# Side-chain swaps in a minibinder against ArsD

A methionine in a short helix marked the binding site on the target, the arsenical resistance operon trans-acting repressor ArsD from an unclassified Sarcina. The starting 94-residue minibinder faced this site with two helices and a strand. All structures and outcomes were computed, and no affinity was measured.

Target sequence: MKTIRVYDINLSPEMQPMDSEIGSEYRRVTTMLYTLGARGADTKYLNLHKDALTFMDSPAVQQIMRGDGMEGFPCMTADEEIIVTGRYPTNEEILEQLGADLSQLLAHPAAAFGASGCGGSCASCHVPGCGPSAGAN

Starting binder: GLSGKELAKLYFEFFRRMVKALKKEKGPEVTKEVVKFTQRVYEKAAKKALKENNIEETPEMKKAINFGYVRRGDVMEFYDSEGNLLKTVKLKSQ

Computed backbone of the complex, before any changes:
């Protein structure tokens, strides 16, 4: 299964208003990545201000940083192949990278609670040990 | 939530730990590259926000523009390296 990574450099996107472009795109992408991850996909959202070491572990990300610079972010890679640059990926673009694996992920919801981290959304983090949750349903 | 000062201190601590980890794992040249890139991201984001709102960059802002501020919705708060508030700017005018 492909490793899907979204690399973001936007400052504190979780603090942006929900109806702003950055705030809404951030929440949409992180929700999609978390949902797929909970079903067993290898997805991660990474942010420069928290995950710079991981940025510099990726030759694809280093290429973007040294080439397009800031204008190449956010970006998405799949198995270290650059798929999207300069914007958040659409949900369709994320799902297309899964290909045939998508049908299997949707048919057999994985019970990955407790093993997966929060996808960057507190509303999605109801698993014990996943750090603080702002609200419970 | 966190207050602006608490949030700024949290970001300074994350940055300090990132620099330490980069030096250990990637060496000084990669660390310098990442620090410069991060500072440019902060500076560009702040300058864009000020320009879009017709706000003139002040000497206090210049001291902090490349890492020493937080944005909380429509408010930017500029801090020194010790966490003291230097300037507060409201981005929505009118």
């Amino acid at each position: 299964m492909k490793t899907i990574r979204v690399y973001d450099i936007n400052l504190s996107p979780e603090m942006q208003p929900m109806d702003s472009e950055i705030g809404s795109e951030y929440r949409r992408v992180t929700t999609m990545l978390y949902t797929l991850g909970a079903r067993g996909a290898d997805t991660k959202y990474l942010n420069l201000h928290k995950d710079a070491l991981t940025f510099m572990d990726s030759p694809a990300v280093q290429q973007i940083m040294r080439g397009d610079g800031m204008e190449g972010f956010p970006c998405m890679t799949a198995d270290e192949e650059i798929i999207v640059t300069g914007r958040y990926p659409t949900n369709e673009e994320i799902l297309e990278q899964l290909g045939a694996d998508l049908s299997q992920l949707l048919a057999h919801p994985a019970a990955a609670f407790g093993a997966s981290g929060c996808g960057g959304s507190c509303a999605s983090c109801h698993v014990p040990g996943c750090g603080p949750s702002a609200g419970a349903n | 939530g966190l207050s602006g000062k608490e949030l700024a201190k949290l970001y300074f601590e994350f940055f300090r730990r990132m620099v330490k980890a980069l030096k250990k794992e990637k060496g000084p040249e990669v660390t310098k590259e990442v620090v410069k890139f991060t500072q440019r991201v902060y500076e560009k984001a702040a300058k864009k926000a000020l320009k879009e709102n017709n706000i003139e960059e002040t000497p206090e802002m210049k001291k902090a523009i490349n890492f020493g501020y937080v944005r909380r919705g429509d408010v930017m708060e500029f801090y020194d390296s010790e966490g003291n508030l230097l300037k507060t700017v409201k981005l929505k005018s009118q």

Each trial was compared with the parent sequence, the best design up to that point. Numbered positions belong to the binder.

## Helix 2 and the surface around target M70

Trial 1 swapped F to Y at position 37 and G to L at position 73. F37, in helix 2, had packed against target I9, L48, M65, G69, M70 and F73, while the loop glycine had no steady contact. Predicted affinity was far lower, and the binder could not be placed reliably. A hydroxyl in a greasy pocket or a stiffened loop could have been responsible.

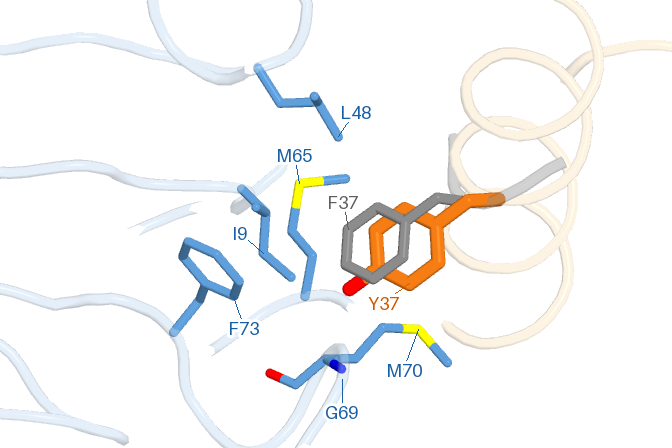
F to Y at position 37, overlaid on the earlier pose near target L48, M65 and M70, with the old side chain gray, the new one orange and target residues blue. Only one of the repeated predictions is pictured each time, with dashes for its possible hydrogen bonds; the discussion ignores those that don't recur across predictions.

Trial 2 swapped V to P at position 41, Y to L at 42 and K to R at 44. V41 had touched target I9 and M70, Y42 had met L11 and H49, and K44 had lain on M70 while pairing with E71. The swaps were predicted to weaken binding severely, leaving no dependable pose. Proline may have disrupted helix 2.

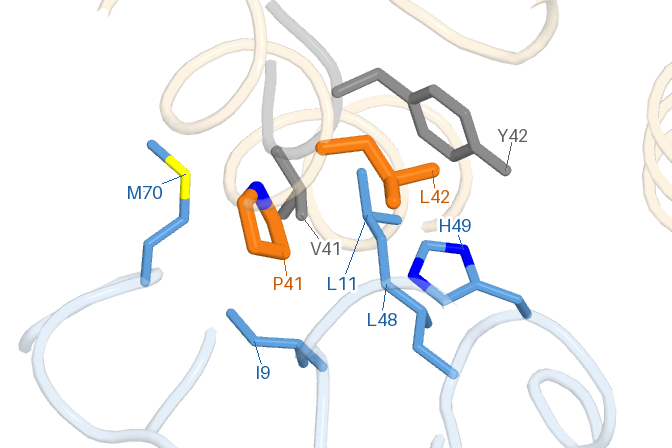
V to P at position 41 and Y to L at 42, overlaid on the earlier pose near target I9, L11 and H49.

Trial 3 swapped Y to N at position 11, in helix 1, and E to W at 33, in helix 2. Y11 had hydrogen-bonded to target S12, and E33 had formed a salt bridge with R66. Predicted affinity increased, and this became the parent sequence. N11 grazed target L11, while W33 covered M65 and R66. The added nonpolar burial may have helped, although neither swap was tested alone.

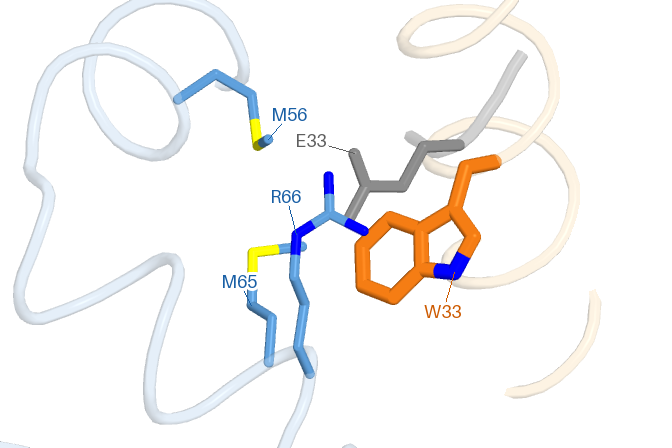
E to W at position 33, beside target M65 and R66.

Trial 4 swapped R to W at position 40 and V to I at 41. Both old residues had touched target M70, and V41 also I9. The pair was expected to reduce affinity sharply, and placement was uncertain. The larger side chains may have crowded M70.

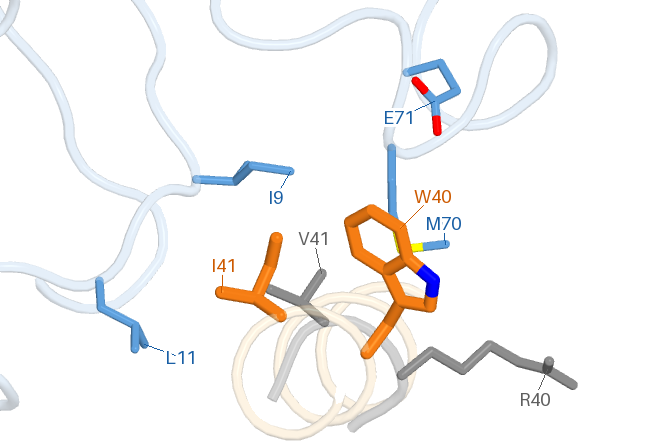
R to W at position 40 and V to I at 41, near target I9 and M70.

Trial 5 swapped F to D at position 37 and R to D at 72. F37 had rested on target L48, M65, G69 and M70, whereas R72, in the strand, had no lasting contact. Predicted affinity fell steeply, with no credible pose. Burying a charge among nonpolar residues was probably costly.

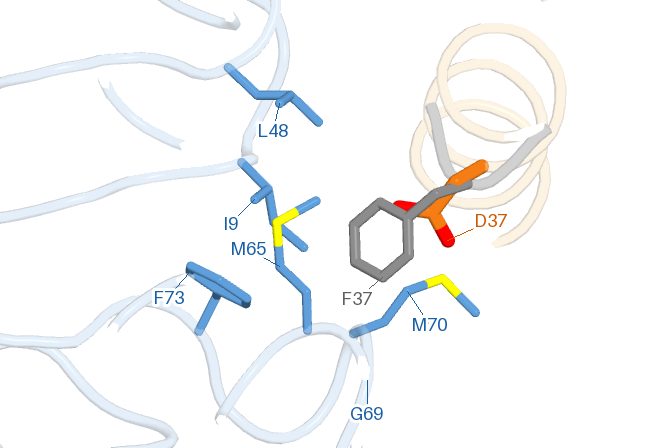
F to D at position 37, overlaid on the earlier pose near target L48, M65 and M70.

## Helix 1 and the stretch from target H49 to D57

Trial 6 swapped F to M at position 14, K to Q at 26 and R to E at 40. F14 had packed on target H49 and K50, K26 on L53 and M56 with a salt bridge to D57, and R40 on M70. The set was predicted to impair binding greatly, and the pose was unreliable. Removing positive charge near target D57 and E71 may have contributed.

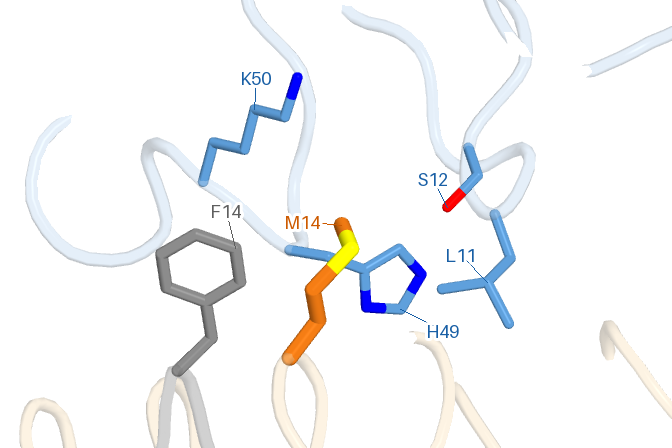
F to M at position 14, beside target H49 and K50.

Trial 7 swapped F to L at position 14, L to A at 22 and R to E at 40. The old residues had touched target H49 and K50, A52, and M70, respectively. Predicted affinity was much lower, without a trustworthy pose. Glutamate at 40, shared with trial 6, was a possible cause.

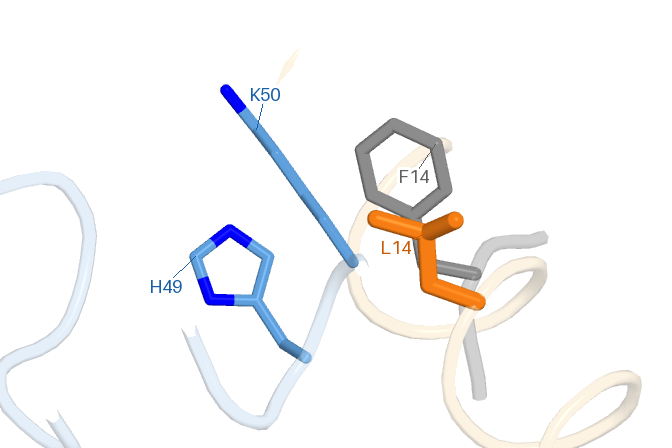
F to L at position 14, beside target H49 and K50.

Trial 8 swapped K to P at position 26, F to M at 37 and S to L at 93. K26 had paired with target D57, F37 had filled the pocket beside M70, and S93 had no steady contact. Predicted affinity decreased greatly, and no reliable complex emerged. Proline removed the charge and may have distorted helix 1, while methionine offered the pocket no ring.

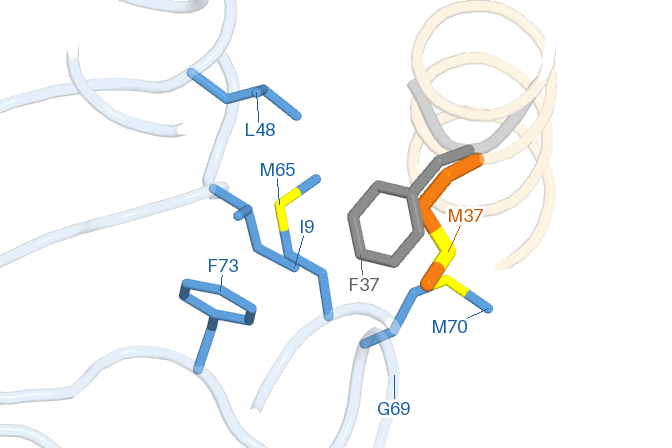
F to M at position 37, overlaid on the earlier pose near target L48, M65 and M70.

Trial 9 swapped L to V at position 22, T to M at 38 and K to E at 44. L22 had touched target A52, T38 had touched L48, and K44 had met M70 and E71. The combination was predicted to weaken binding. V22 kept A52 and M38 added H49, but E44 lost the salt bridge to E71, a plausible cost.

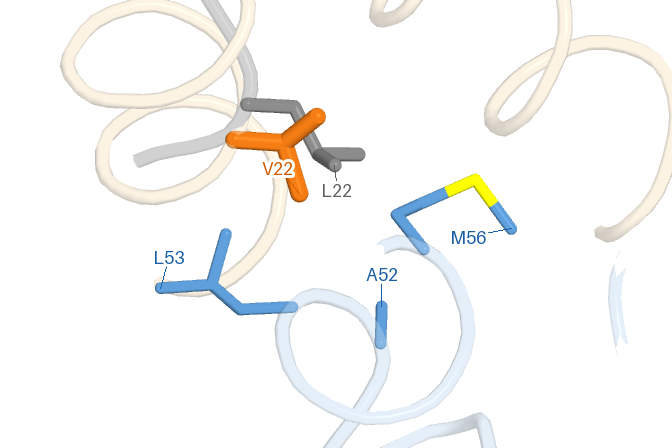
L to V at position 22, near target A52, L53 and M56.

## The central pocket and its flanks

Trial 10 swapped W to F at position 33 and F to Y at 37. W33 had covered target M65 and R66, next to F37 in the pocket. Predicted affinity was essentially unchanged, so the parent sequence stayed. F33 also reached target M56, and Y37 kept the packing while hydrogen-bonding to the backbone of G69 and M70. Tyrosine could therefore fit here, which cast suspicion on the loop leucine in trial 1.

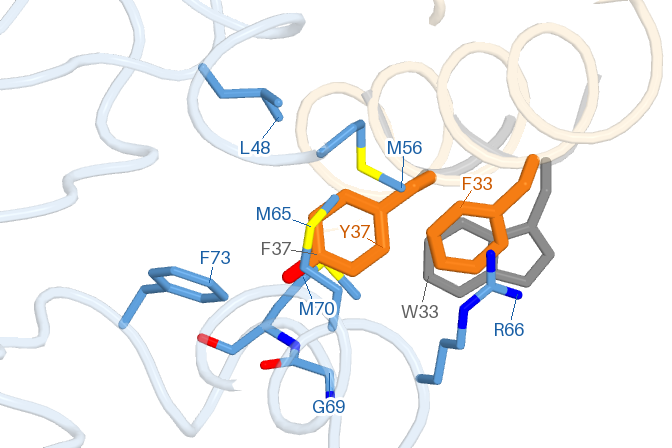
W to F at position 33 and F to Y at 37, near target M56, M65, G69 and M70.

Trial 11 swapped L to I at position 22, which had touched target A52, and F to M at 37, which had occupied the pocket. A large drop in affinity was predicted, with the pose left in doubt. Both variants carrying M37 had fared this way, suggesting that a flexible chain replaced the ring poorly.

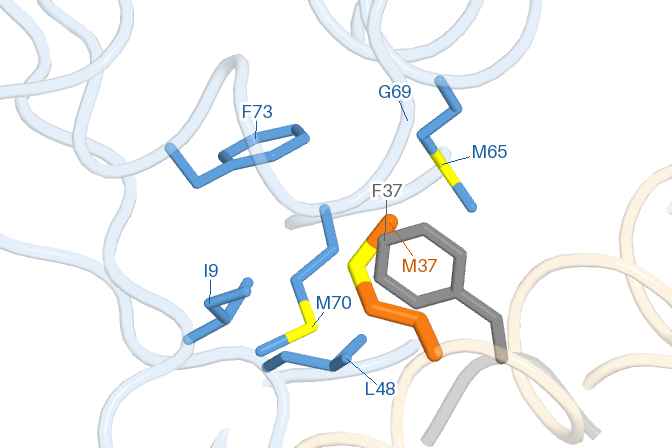
F to M at position 37, among target L48, M65 and M70.

Trial 12 swapped L to K at position 10 and F to Q at 14, both in helix 1. L10 had no steady contact, and F14 had lain against target H49 and K50. The pair was expected to enhance affinity and was carried forward. K10 brushed target E14, and Q14 retained both of the ring's partners. Polar side chains may have suited this polar rim better.

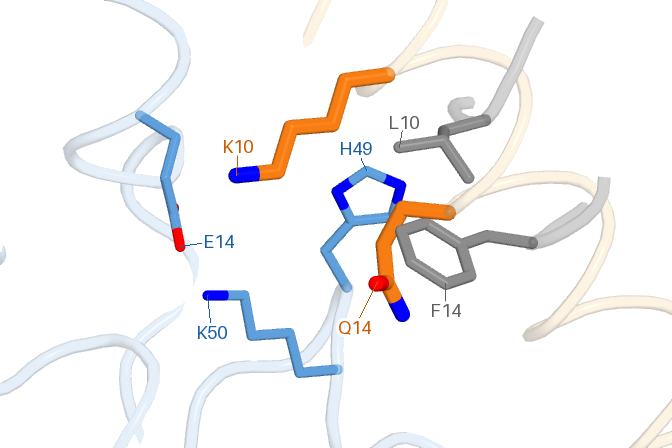
L to K at position 10 and F to Q at 14, near target E14, H49 and K50.

Trial 13 swapped E to I at position 25, F to T at 37 and K to E at 44. E25 had touched target L53, F37 the pocket, and K44 both M70 and E71. Predicted affinity held level, and the parent sequence was retained. The pose shifted: I25 kept L53, T37 met only I9, L48 and M70, and E44 lost E71. Binder W33 gained target L48 and binder E29 paired with R66, perhaps compensating.

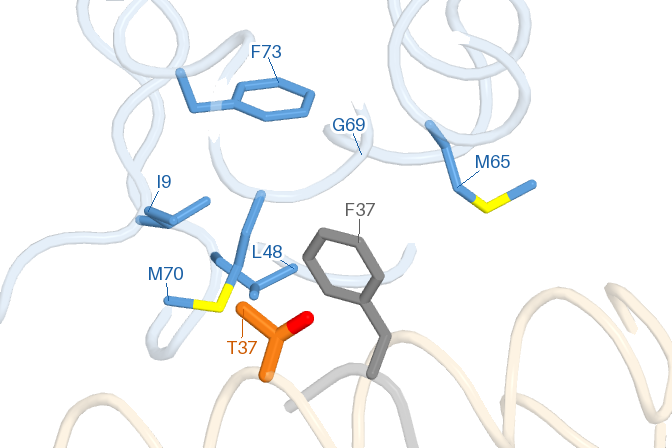
F to T at position 37, near target I9, L48 and M70.

## The edge at target L11 and M15

Trial 14 swapped L to M at position 7 and E to Y at 25. L7 had skimmed target E14 and M15, and E25 had rested on L53. No real change in affinity was predicted, and neither swap was kept. M7 packed on M15 and Y25 on L53, apparently adding little.

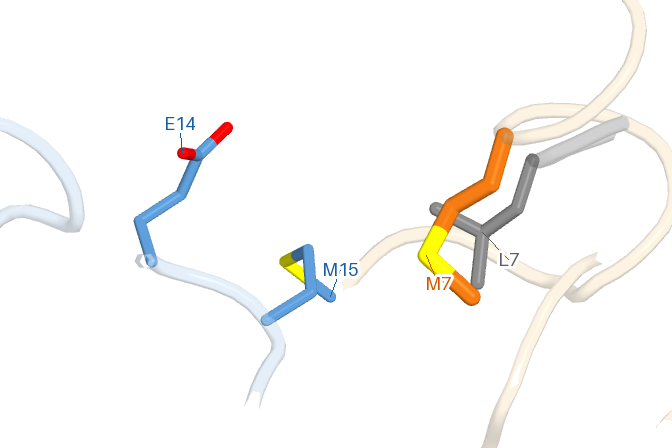
L to M at position 7, beside target E14 and M15.

Trial 15 swapped W to E at position 33, T to I at 38 and Y to W at 69. W33 had covered target M65 and R66, T38 had grazed L48, and Y69, in the strand, had touched L11. Predicted affinity was far higher, making this the parent sequence. E33 restored the R66 salt bridge, I38 packed on L48 and H49, and W69 spanned L11 and M15. Binder V70 and R71 also reached M15. Fuller nonpolar packing probably helped, though no swap could be credited alone.

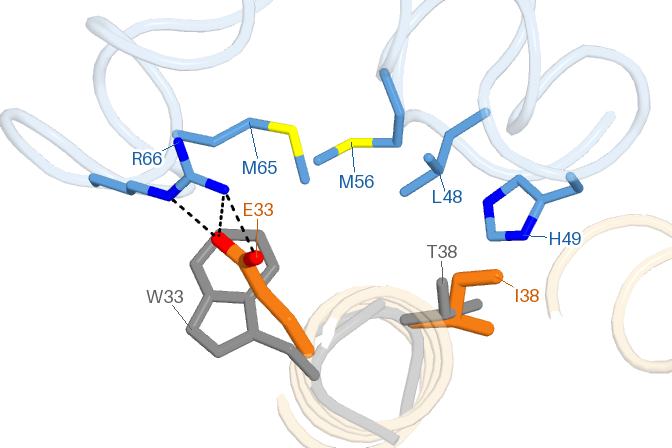
W to E at position 33 and T to I at 38, near target L48, H49 and R66.

Trial 16 swapped L to F at position 7 and I to Y at 38. L7 had packed on target E14 and M15, and I38 on L48 and H49. The swaps were predicted to impair binding severely. F7 met M15 and P17, and Y38 hydrogen-bonded to H49, but binder W69 and V70 lost M15. The rings may have displaced the strand's packing.

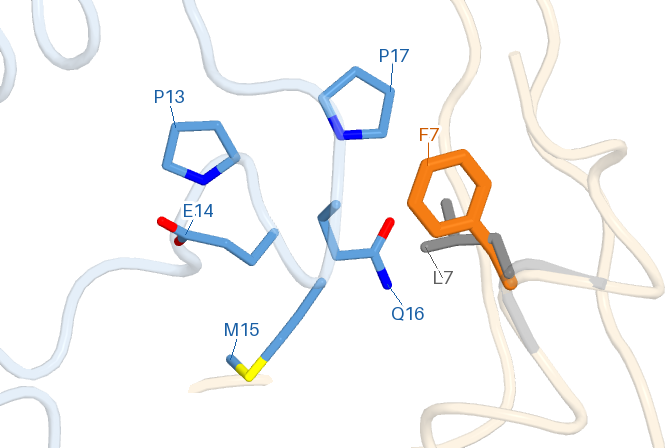
L to F at position 7, near target M15 and P17.

Trial 17 swapped L to A at position 7 and R to Q at 72. L7 had lain on target E14 and M15, and R72 had brushed E14. Predicted affinity decreased. Neither new residue held a contact, and binder R71 lost M15, suggesting that this edge was left underfilled.

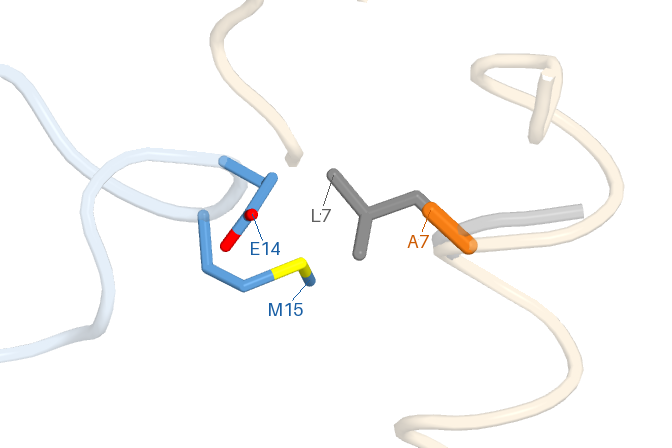
L to A at position 7, beside target E14 and M15.

## What the predictions favored

The best design came from trial 15, with a confident modelled interface and far higher predicted affinity than the start. It carried K10, N11, Q14, I38 and W69, with position 33 back at glutamate.

Final binder: GLSGKELAKKNFEQFRRMVKALKKEKGPEVTKEVVKFIQRVYEKAAKKALKENNIEETPEMKKAINFGWVRRGDVMEFYDSEGNLLKTVKLKSQ

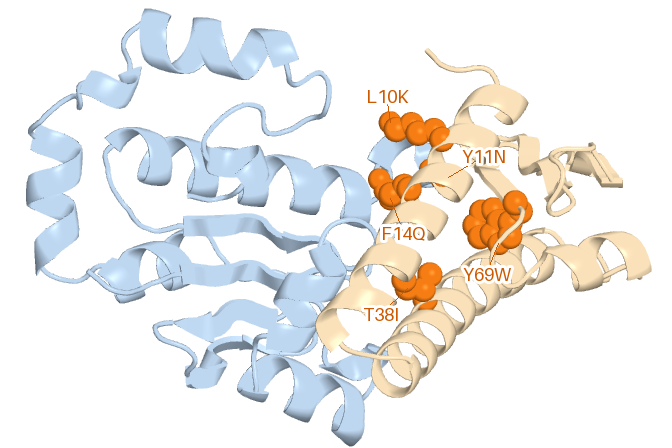
The final complex, with the target pale blue, the binder pale orange and side chains differing from the start as orange spheres.

The predictions favored a nonpolar center on helix 2: an aromatic ring at position 37 beside target M70, valine at 41 and isoleucine at 38. Threonine at 37 was tolerated only in a shifted pose. Binder L7 and W69 enclosed target M15, while M18, L22, V30 and V34 covered A52, L53 and M56. At the rim, the favored design placed glutamine at 14 against target H49 and K50, kept R40, and paired binder K26, E33 and K44 with target D57, R66 and E71.

Because swaps came in groups, the cautions were tentative. The predictions disfavored helical prolines, aspartate or methionine at 37, replacement of R40, added rings at 7 and 38 together, and trimming the side chains facing target E14 and M15.